# Nanobody replacements against a Machinavirus putative DNA ligase

The target was a putative NAD-dependent DNA ligase from an unclassified Machinavirus.

Target sequence: MAKMTLVIKEGRNGTNVEIMSTLQSMVEPTGKYSPENCIARFRKLMLSHSYIYYHCGENAISDHEWQRWAYMLMVLQDSFPDACTQGFYDEAFVNWDGSSGYDLPVDDEIRSWAEKDFRIYRQAQLVHPEG

Starting nanobody, numbered sequentially rather than by an antibody scheme: QVQLQESGGGLVQPGGSLRLSCAASGSISSSYIMGWYRQVPGKERELVATIFRRGQTIFADSARGRFTISRGNAKNTVYLQMNNLKPEDTAVYYCWSWNLPSYSPITWGQGTQVTVSS

Backbone model:
């Protein structure tokens, strides 16, 4: 399986400006999620979709969207270091550089999340095969 | 209020090297995410490199392996070392900074021209 890596492609609406605006709309005080919850959500996304790619041989999201989520997680963890120690895959992400999902862990919970996400993807392909 | 000043641009031969500097004035600290964009004439801006507070770095695919980004000792200066330069690296290079917890907008420098031509 080809290694999925973080590649930041700019040229669509200024990626940093767009990411900053999105994160500000999500995170307290202007958004509704604590930094801890935002980090947990993106950690879960990275784990689930990396499993689908490397262990199911499928891609339920585009490479561009995976890379965007990885960058957002990197920003969140760097911006809110106190929220990075929360008991939710801390060890896997404390020094994660966002470059690849290849070395992220796999366990029964991750497989369960990935199977649910993959099932939704497969159902979408049967109903709306072009997109 | 933070202000950014780039320097180090210029004309260089293909295969050559340049080192760009970005000096921050005001109370900028290691708490800011900083980096470099470039804009090639006729094209949209491209994120070149990001350096995080904790020292982690991210590069555009076109820059990976040829460019490095670092902070100075006082951490109010950021450097972009560009090696093995190619004509397609010709662009205006902009320093930027931002700090998500402050909810301030992204701060941009005025830009410095890099031209790679024989």
């Amino acid at each position: 399986m080809a290694k999925m890596t973080l590649v930041i492609k700019e040229g669509r609406n200024g990626t940093n400006v767009e990411i900053m605006s999105t994160l500000q709309s999500m995170v307290e005080p202007t958004g509704k999620y604590s930094p801890e919850n935002c980090i947990a959500r993106f950690r879960k996304l990275m784990l689930s979709h990396s499993y689908i790619y490397y262990h199911c041989g499928e891609n339920a999201i585009s490479d561009h969207e995976w890379q965007r989520w990885a960058y957002m997680l990197m920003v969140l963890q760097d911006s809110f270091p106190d929220a990075c120690t929360q008991g939710f895959y801390d060890e896997a992400f404390v020094n994660w550089d966002g470059s690849s999902g290849y070395d992220l862990p796999v366990d029964d919970e991750i497989r369960s999340w990935a199977e649910k996400d993959f099932r939704i993807y497969r159902q979408a392909q049967l109903v709306h095969p072009e997109g | 209020q933070v202000q950014l000043q780039e320097s180090g641009g210029g004309l260089v031969q293909p295969g050559g090297s340049l080192r760009l500097s970005c000096a921050a004035s005001g109370s900028i600290s290691s708490s800011y995410i900083m980096g470099w964009y470039r804009q090639v004439p006729g094209k949209e801006r491209e994120l070149v490199a990001t350096i995080f507070r904790r020292g982690q770095t991210i590069f555009a695919d076109s820059a990976r392996g040829r460019f490095t980004i670092s902070r100075g000792n006082a951490k109010n200066t950021v450097y972009l070392q560009m090696n093995n330069l190619k004509p397609e690296d010709t662009a205006v290079y902009y320093c930027w900074s931002w700090n998500l917890p402050s909810y301030s907008p992204i701060t941009w420098g005025q830009g410095t021209q890099v031209t790679v031509s024989s």

All structures and changes in binding described here were predicted by computer, not measured.

1. The first mutant carried I33L in CDR1 and S104K in CDR3, and the modelled interaction was essentially unchanged. Leucine rested against the target's V75 as isoleucine had, suggesting that either aliphatic shape suited this helical surface. Lysine at 104, like serine, only grazed target Q24. The binder's E44 and E46 lost their contacts with target G11 and E10. The starting design remained the baseline.

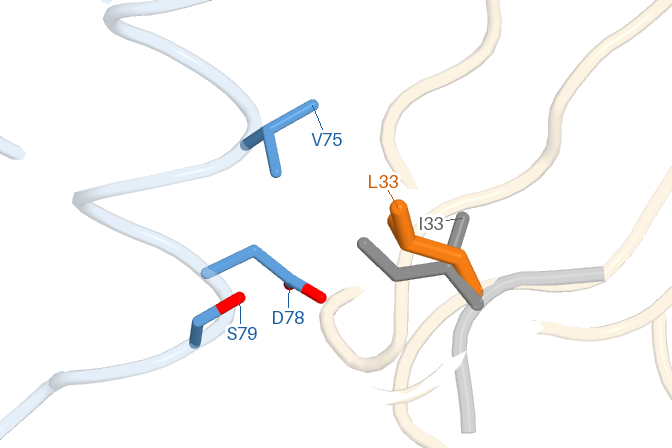
I33L near V75, D78 and S79, with the old side chain gray, the new one orange and the target's residues blue. Dashes in these pictures mark polar contacts in a single prediction; some don't hold up in repeat predictions, and the text doesn't count them.

2. Combining R54Y in CDR2 with I106V in CDR3 was predicted to destabilize the complex. The backbone of R54 had hydrogen-bonded to target D78, whereas tyrosine hardly reached that residue. Removing a positive charge beside an aspartate may also have been costly. The shorter valine at 106 contacted target M20 instead of V17, so either replacement could have been responsible. Neither was kept.

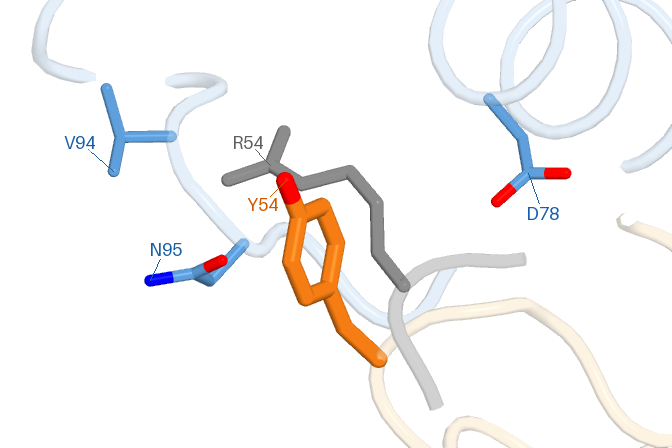
R54Y beside target D78, V94 and N95.

3. With P101A and S104M, both in CDR3, the modelled interaction got stronger. Proline had lain against target S79 and F80, while alanine retained only F80. Methionine merely brushed target Q24, as serine had, and the binder's Q56 lost its hydrogen bond to the backbone of target W96. These contacts did not explain the gain, although removing a rigid proline may have let the loop settle differently. Both replacements entered the baseline.

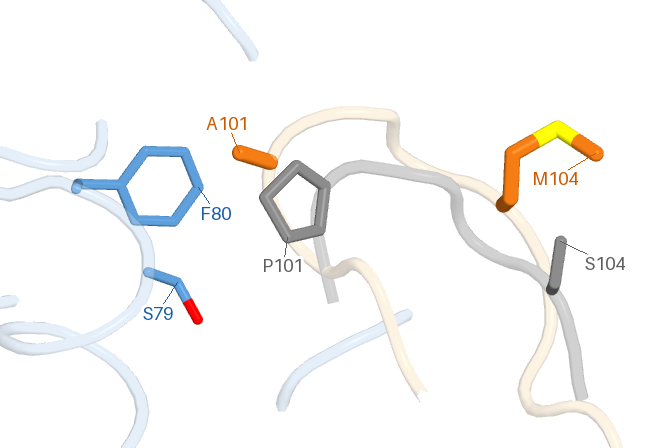
P101A and S104M, shown with target S79 and F80.

4. The CDR3 replacements Y103L and P105L made the modelled interaction much weaker. Y103 had spread across target loop residues V27, E28, P29 and F80, but leucine gave these up and only skimmed Q24. Position 105 stayed marginal with either side chain, and the binder shifted on the target. Loss of the broad aromatic ring was a plausible cause, though replacing the proline could also have reshaped CDR3. The baseline stood.

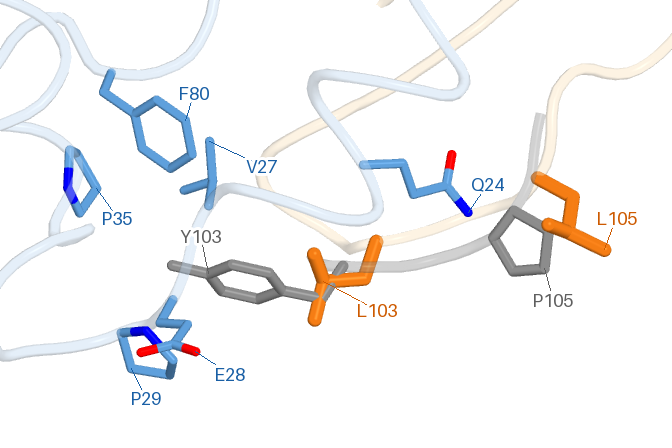
Y103L and P105L among target Q24, V27, E28, P29, P35 and F80.

5. Y32H in CDR1, together with Y103F, was predicted to destabilize the complex. Neither residue at 32 touched the target consistently. Phenylalanine at 103 preserved the contacts with target V27, E28 and P29 but lost F80, hinting that the tyrosine hydroxyl helped span this patch. The binder also lost backbone hydrogen bonds from R54 to target D78 and from D61 to target I8. The pair was dropped.

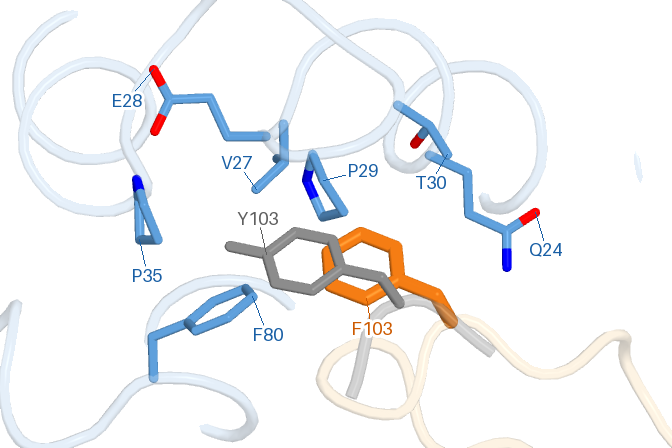
Y103F with nearby target residues, including V27, E28, P29 and F80.

6. Pairing F52Y in CDR2 with W98A in CDR3 greatly weakened the modelled interaction. In the baseline, F52 lay against target M74, V75 and D78, while W98 bridged two helical stretches through M20, L23, Q24 and V75. The mutant could not be placed reliably and was discarded. Alanine probably left a cavity, and the added hydroxyl at 52 may have fitted poorly, but these effects could not be separated.

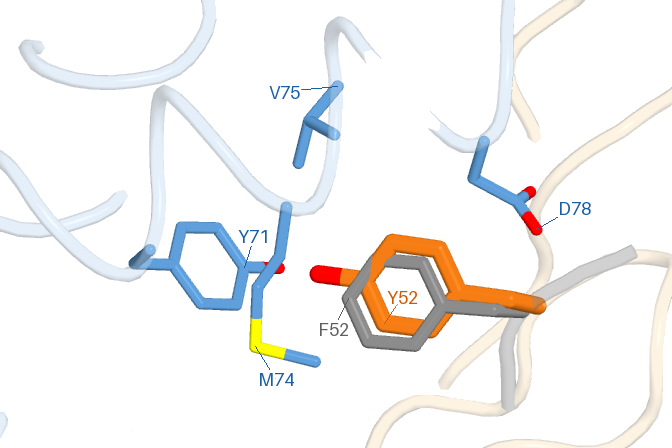
F52Y laid onto the baseline's pose, with target Y71, M74, V75 and D78.

7. R53L in CDR2 and L100V in CDR3 were predicted to destabilize the complex severely. Leucine at 53 kept its backbone hydrogen bond to target D78, but lost arginine's packing there and its additional bond to the D78 backbone. A hydrocarbon side chain cannot donate such a bond, which may account for part of the decline. Valine at 100 still reached target L23, S79 and F80, although the binder's Y103 lost target V27. The baseline was retained.

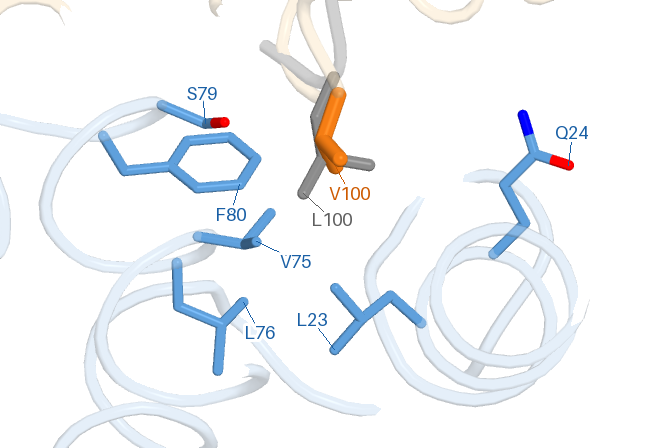
L100V amid target L23, Q24, V75, L76, S79 and F80.

8. The modelled interaction became far weaker with T50N in CDR2 and A101E in CDR3. T50 had hydrogen-bonded to target Y71, and A101 had touched target F80. No dependable arrangement emerged for the mutant, so its contacts were unknown. Asparagine may have had the wrong geometry for threonine's bond, and glutamate may have been unwelcome beside a nonpolar ring. Neither went forward.

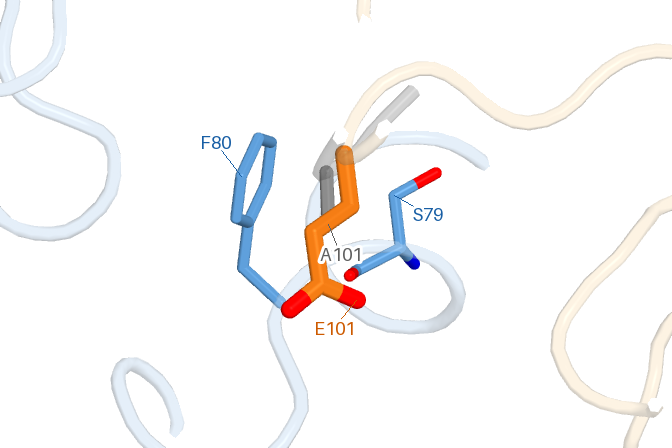
A101E next to target S79 and F80.

9. Y32H returned, this time with S102E in CDR3, and the pair was predicted to stabilize the complex. Neither position made a lasting target contact before or after. Elsewhere, the binder's L47 gained target V17 and its Q56 gained D97, while its A101 and W108 loosened from target F80 and V17, respectively. The benefit was presumably indirect, perhaps through loop shape or charge, and could not be assigned to either replacement. This mutant became the baseline.

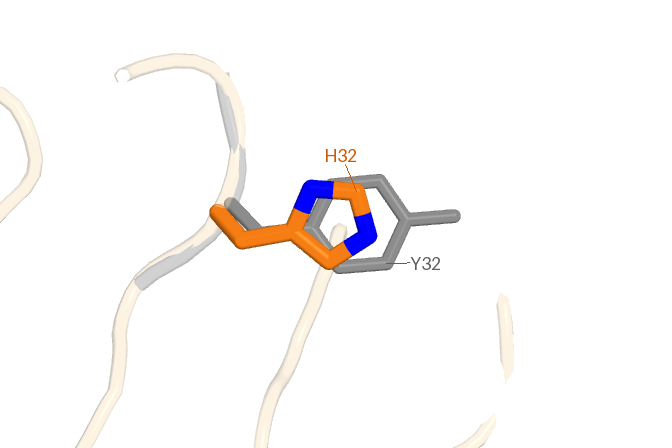
Y32H, with no target residue close enough to be drawn.

10. A101S with Y103F left the modelled interaction much weaker. Serine sat more closely against target F80 than alanine now did, while phenylalanine again held target V27, E28 and P29 but missed F80. In the binder's framework, R45 lost target V17, and L47 lost both V17 and M20. A second decline involving Y103F pointed to a role for the hydroxyl, though neither mutant isolated it. The baseline did not change.

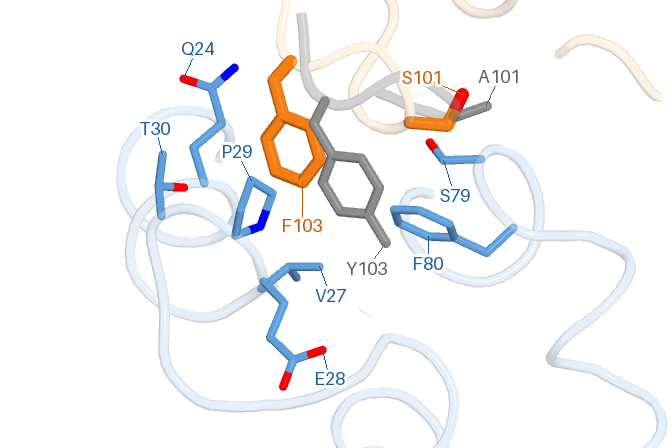
Y103F and A101S near target residues including V27, E28, P29, S79 and F80.

11. Introducing Q56R in CDR2 and N99R in CDR3 was predicted to destabilize the complex greatly. Arginine at 56 kept glutamine's contacts with target M74 and D97, added N95 and hydrogen-bonded to the backbone of target W96. Position 99 had no consistent partner in either form. However, the binder shifted, and its R45 and L47 lost their hold on the target's V17 and M20 patch. Local gains apparently failed to offset the wider rearrangement, and the mutant was set aside.

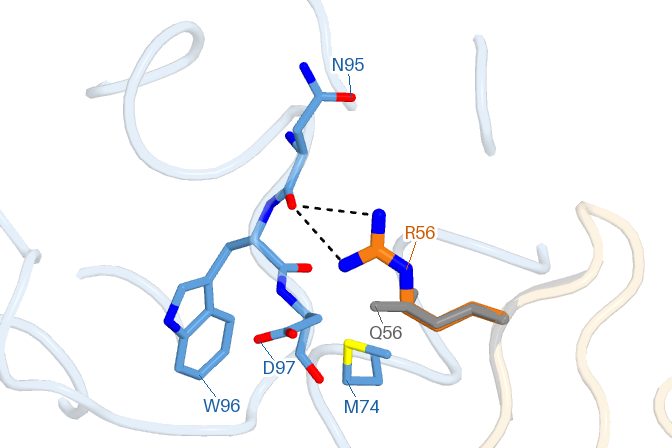
Q56R beside target M74, N95, W96 and D97.

12. With I58T in CDR2 and A101D in CDR3, the modelled interaction weakened sharply. I58 had supplied a nonpolar surface for target Y71 and M74, while A101 lay at the fringe of target S79 and F80. The mutant's placement was too uncertain to read contacts from. Threonine may have covered the hydrophobic patch poorly, and aspartate, like glutamate earlier, may have brought an unfavorable charge near F80. Both were rejected.

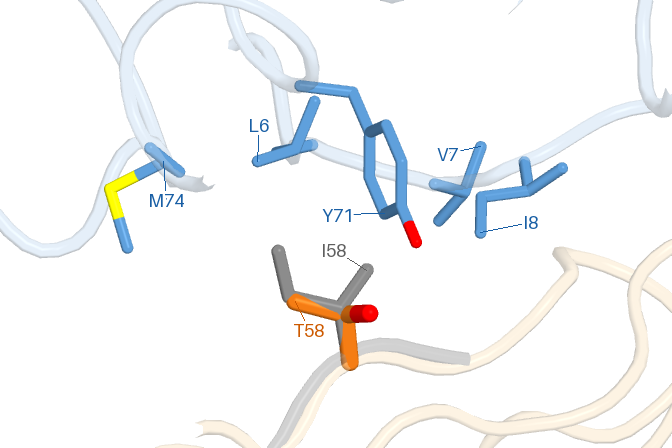
I58T laid onto the baseline's pose, with target L6, V7, I8, Y71 and M74.

13. A101P restored the original proline alongside I106A, a combination predicted to be strongly destabilizing. Proline regained close contact with target S79 and F80. Alanine at 106, however, lost both isoleucine's contact with target M20 and its backbone hydrogen bond to target Q24. The framework contacts with target V17 and M20 through R45 and L47 also disappeared. Lost hydrophobic bulk, a stiffer loop or both could have been responsible, and the baseline stayed.

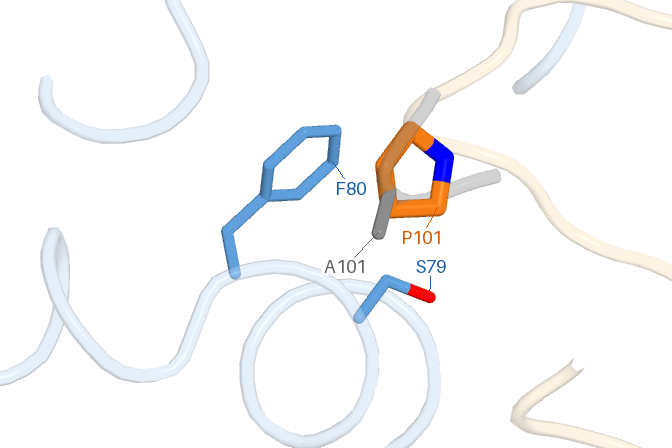
A101P alongside target S79 and F80.

14. Replacing the adjacent CDR2 arginines through R53N and R54F produced a far weaker modelled interaction. Both had hydrogen-bonded through their backbones to target D78, and R53 had also bonded to the backbones of target D78 and S79. The mutant had no trustworthy binding orientation and was not retained. Together with mutants 2 and 7, it suggested that long, positively charged side chains suited the surroundings of this aspartate.

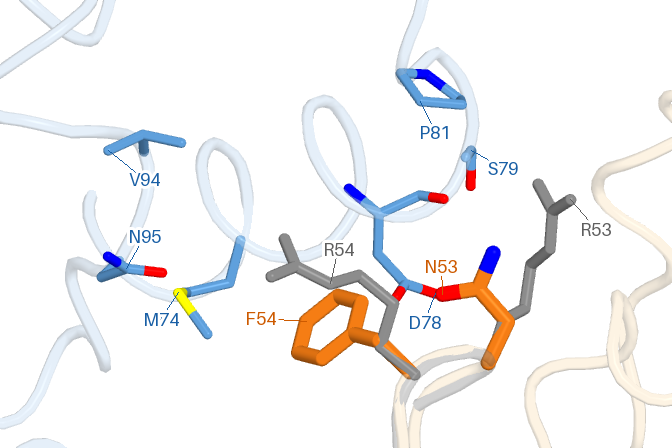
R53N and R54F laid onto the baseline's pose, with target M74, D78, S79, P81, V94 and N95.

15. A101K and Y103R in CDR3 weakened the modelled interaction. Lysine leaned against target F80, but arginine made only glancing contacts with target Q24 and V27 through T30, where tyrosine had sat firmly on the loop. The nearby target E28 apparently did not make a positive charge an adequate substitute for the ring. The binder's Y37 and R54 gained hydrogen bonds to the backbones of target N16 and V94, while its R45 and L47 again lost contacts. The baseline held.

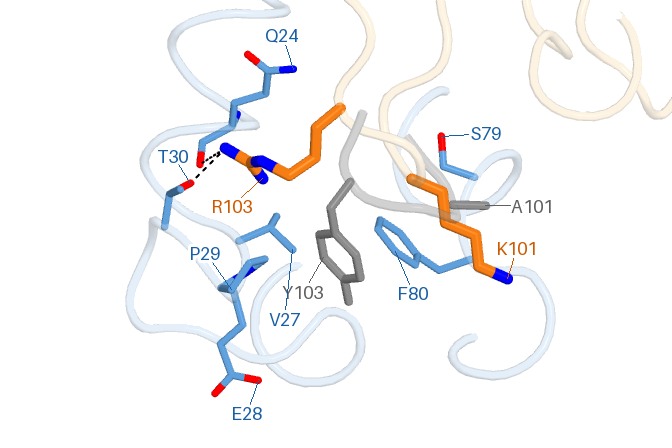
Y103R and A101K with target Q24, V27, E28, P29, T30, S79 and F80.

16. T50L in CDR2 plus L100E in CDR3 was predicted to destabilize the complex substantially. T50 had both touched and hydrogen-bonded to target Y71, and L100 had nestled against target S79 and F80. The mutant could not be positioned with any certainty. Leucine lacks threonine's hydroxyl, and glutamate would put a charge where a nonpolar side chain had fitted, so either could have contributed. Neither was adopted.

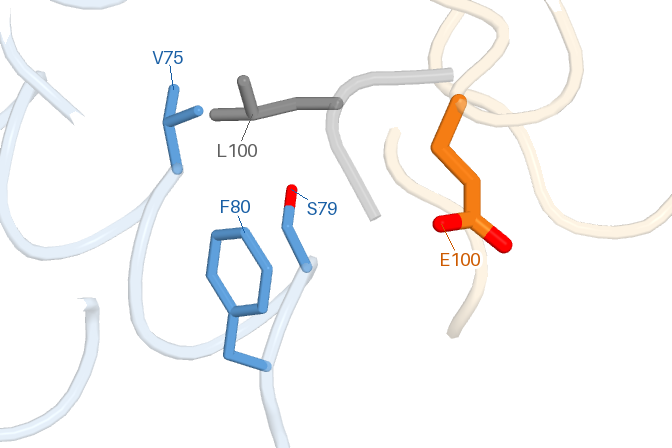
L100E laid onto the baseline's pose, with target V75, S79 and F80.

The best design overall was mutant 9, carrying Y32H, P101A, S102E and S104M. Its modelled interaction was much stronger than the starting design's, and its interface was predicted with moderate confidence.

Final nanobody: QVQLQESGGGLVQPGGSLRLSCAASGSISSSHIMGWYRQVPGKERELVATIFRRGQTIFADSARGRFTISRGNAKNTVYLQMNNLKPEDTAVYYCWSWNLAEYMPITWGQGTQVTVSS

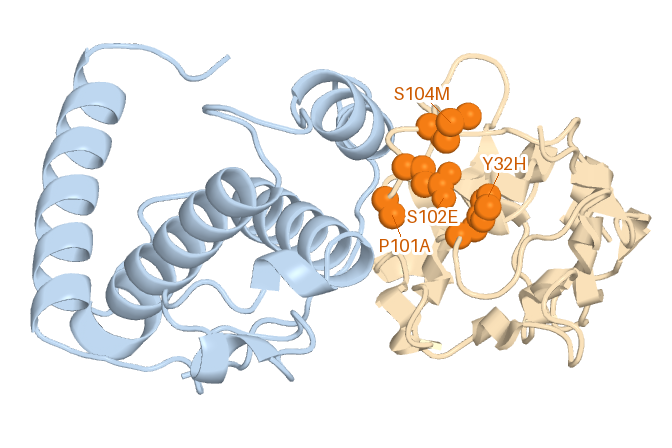
The whole final complex, with the target pale blue, the binder pale orange and side chains that differ from the start as orange spheres.

The predictions favored a binder whose CDR2 matched the target's helical surface from Y71 to S79. That meant a small hydroxyl-bearing T50 to bond with target Y71, hydrophobic F52 and I58 around target M74, and arginines at 53 and 54 beside target D78. In CDR3, they favored a large aromatic W98 bridging the helices, a nonpolar L100 against target F80, tyrosine at 103 across the target's V27 to P29 loop, and a bulky aliphatic I106 on target M20. Framework residues R45 and L47 extended the interface over target V17 and M20, and several mutants predicted to be weaker lost those contacts.

Because replacements came in pairs, these individual preferences remained inferences. The predictions argued against shrinking the hydrophobic anchors, removing the CDR2 arginines, replacing T50 or Y103, or placing acidic residues at 100 or 101. They favored leaving that core intact and changing its margins, with alanine at 101 paired with methionine at 104, and histidine at 32 paired with glutamate at 102.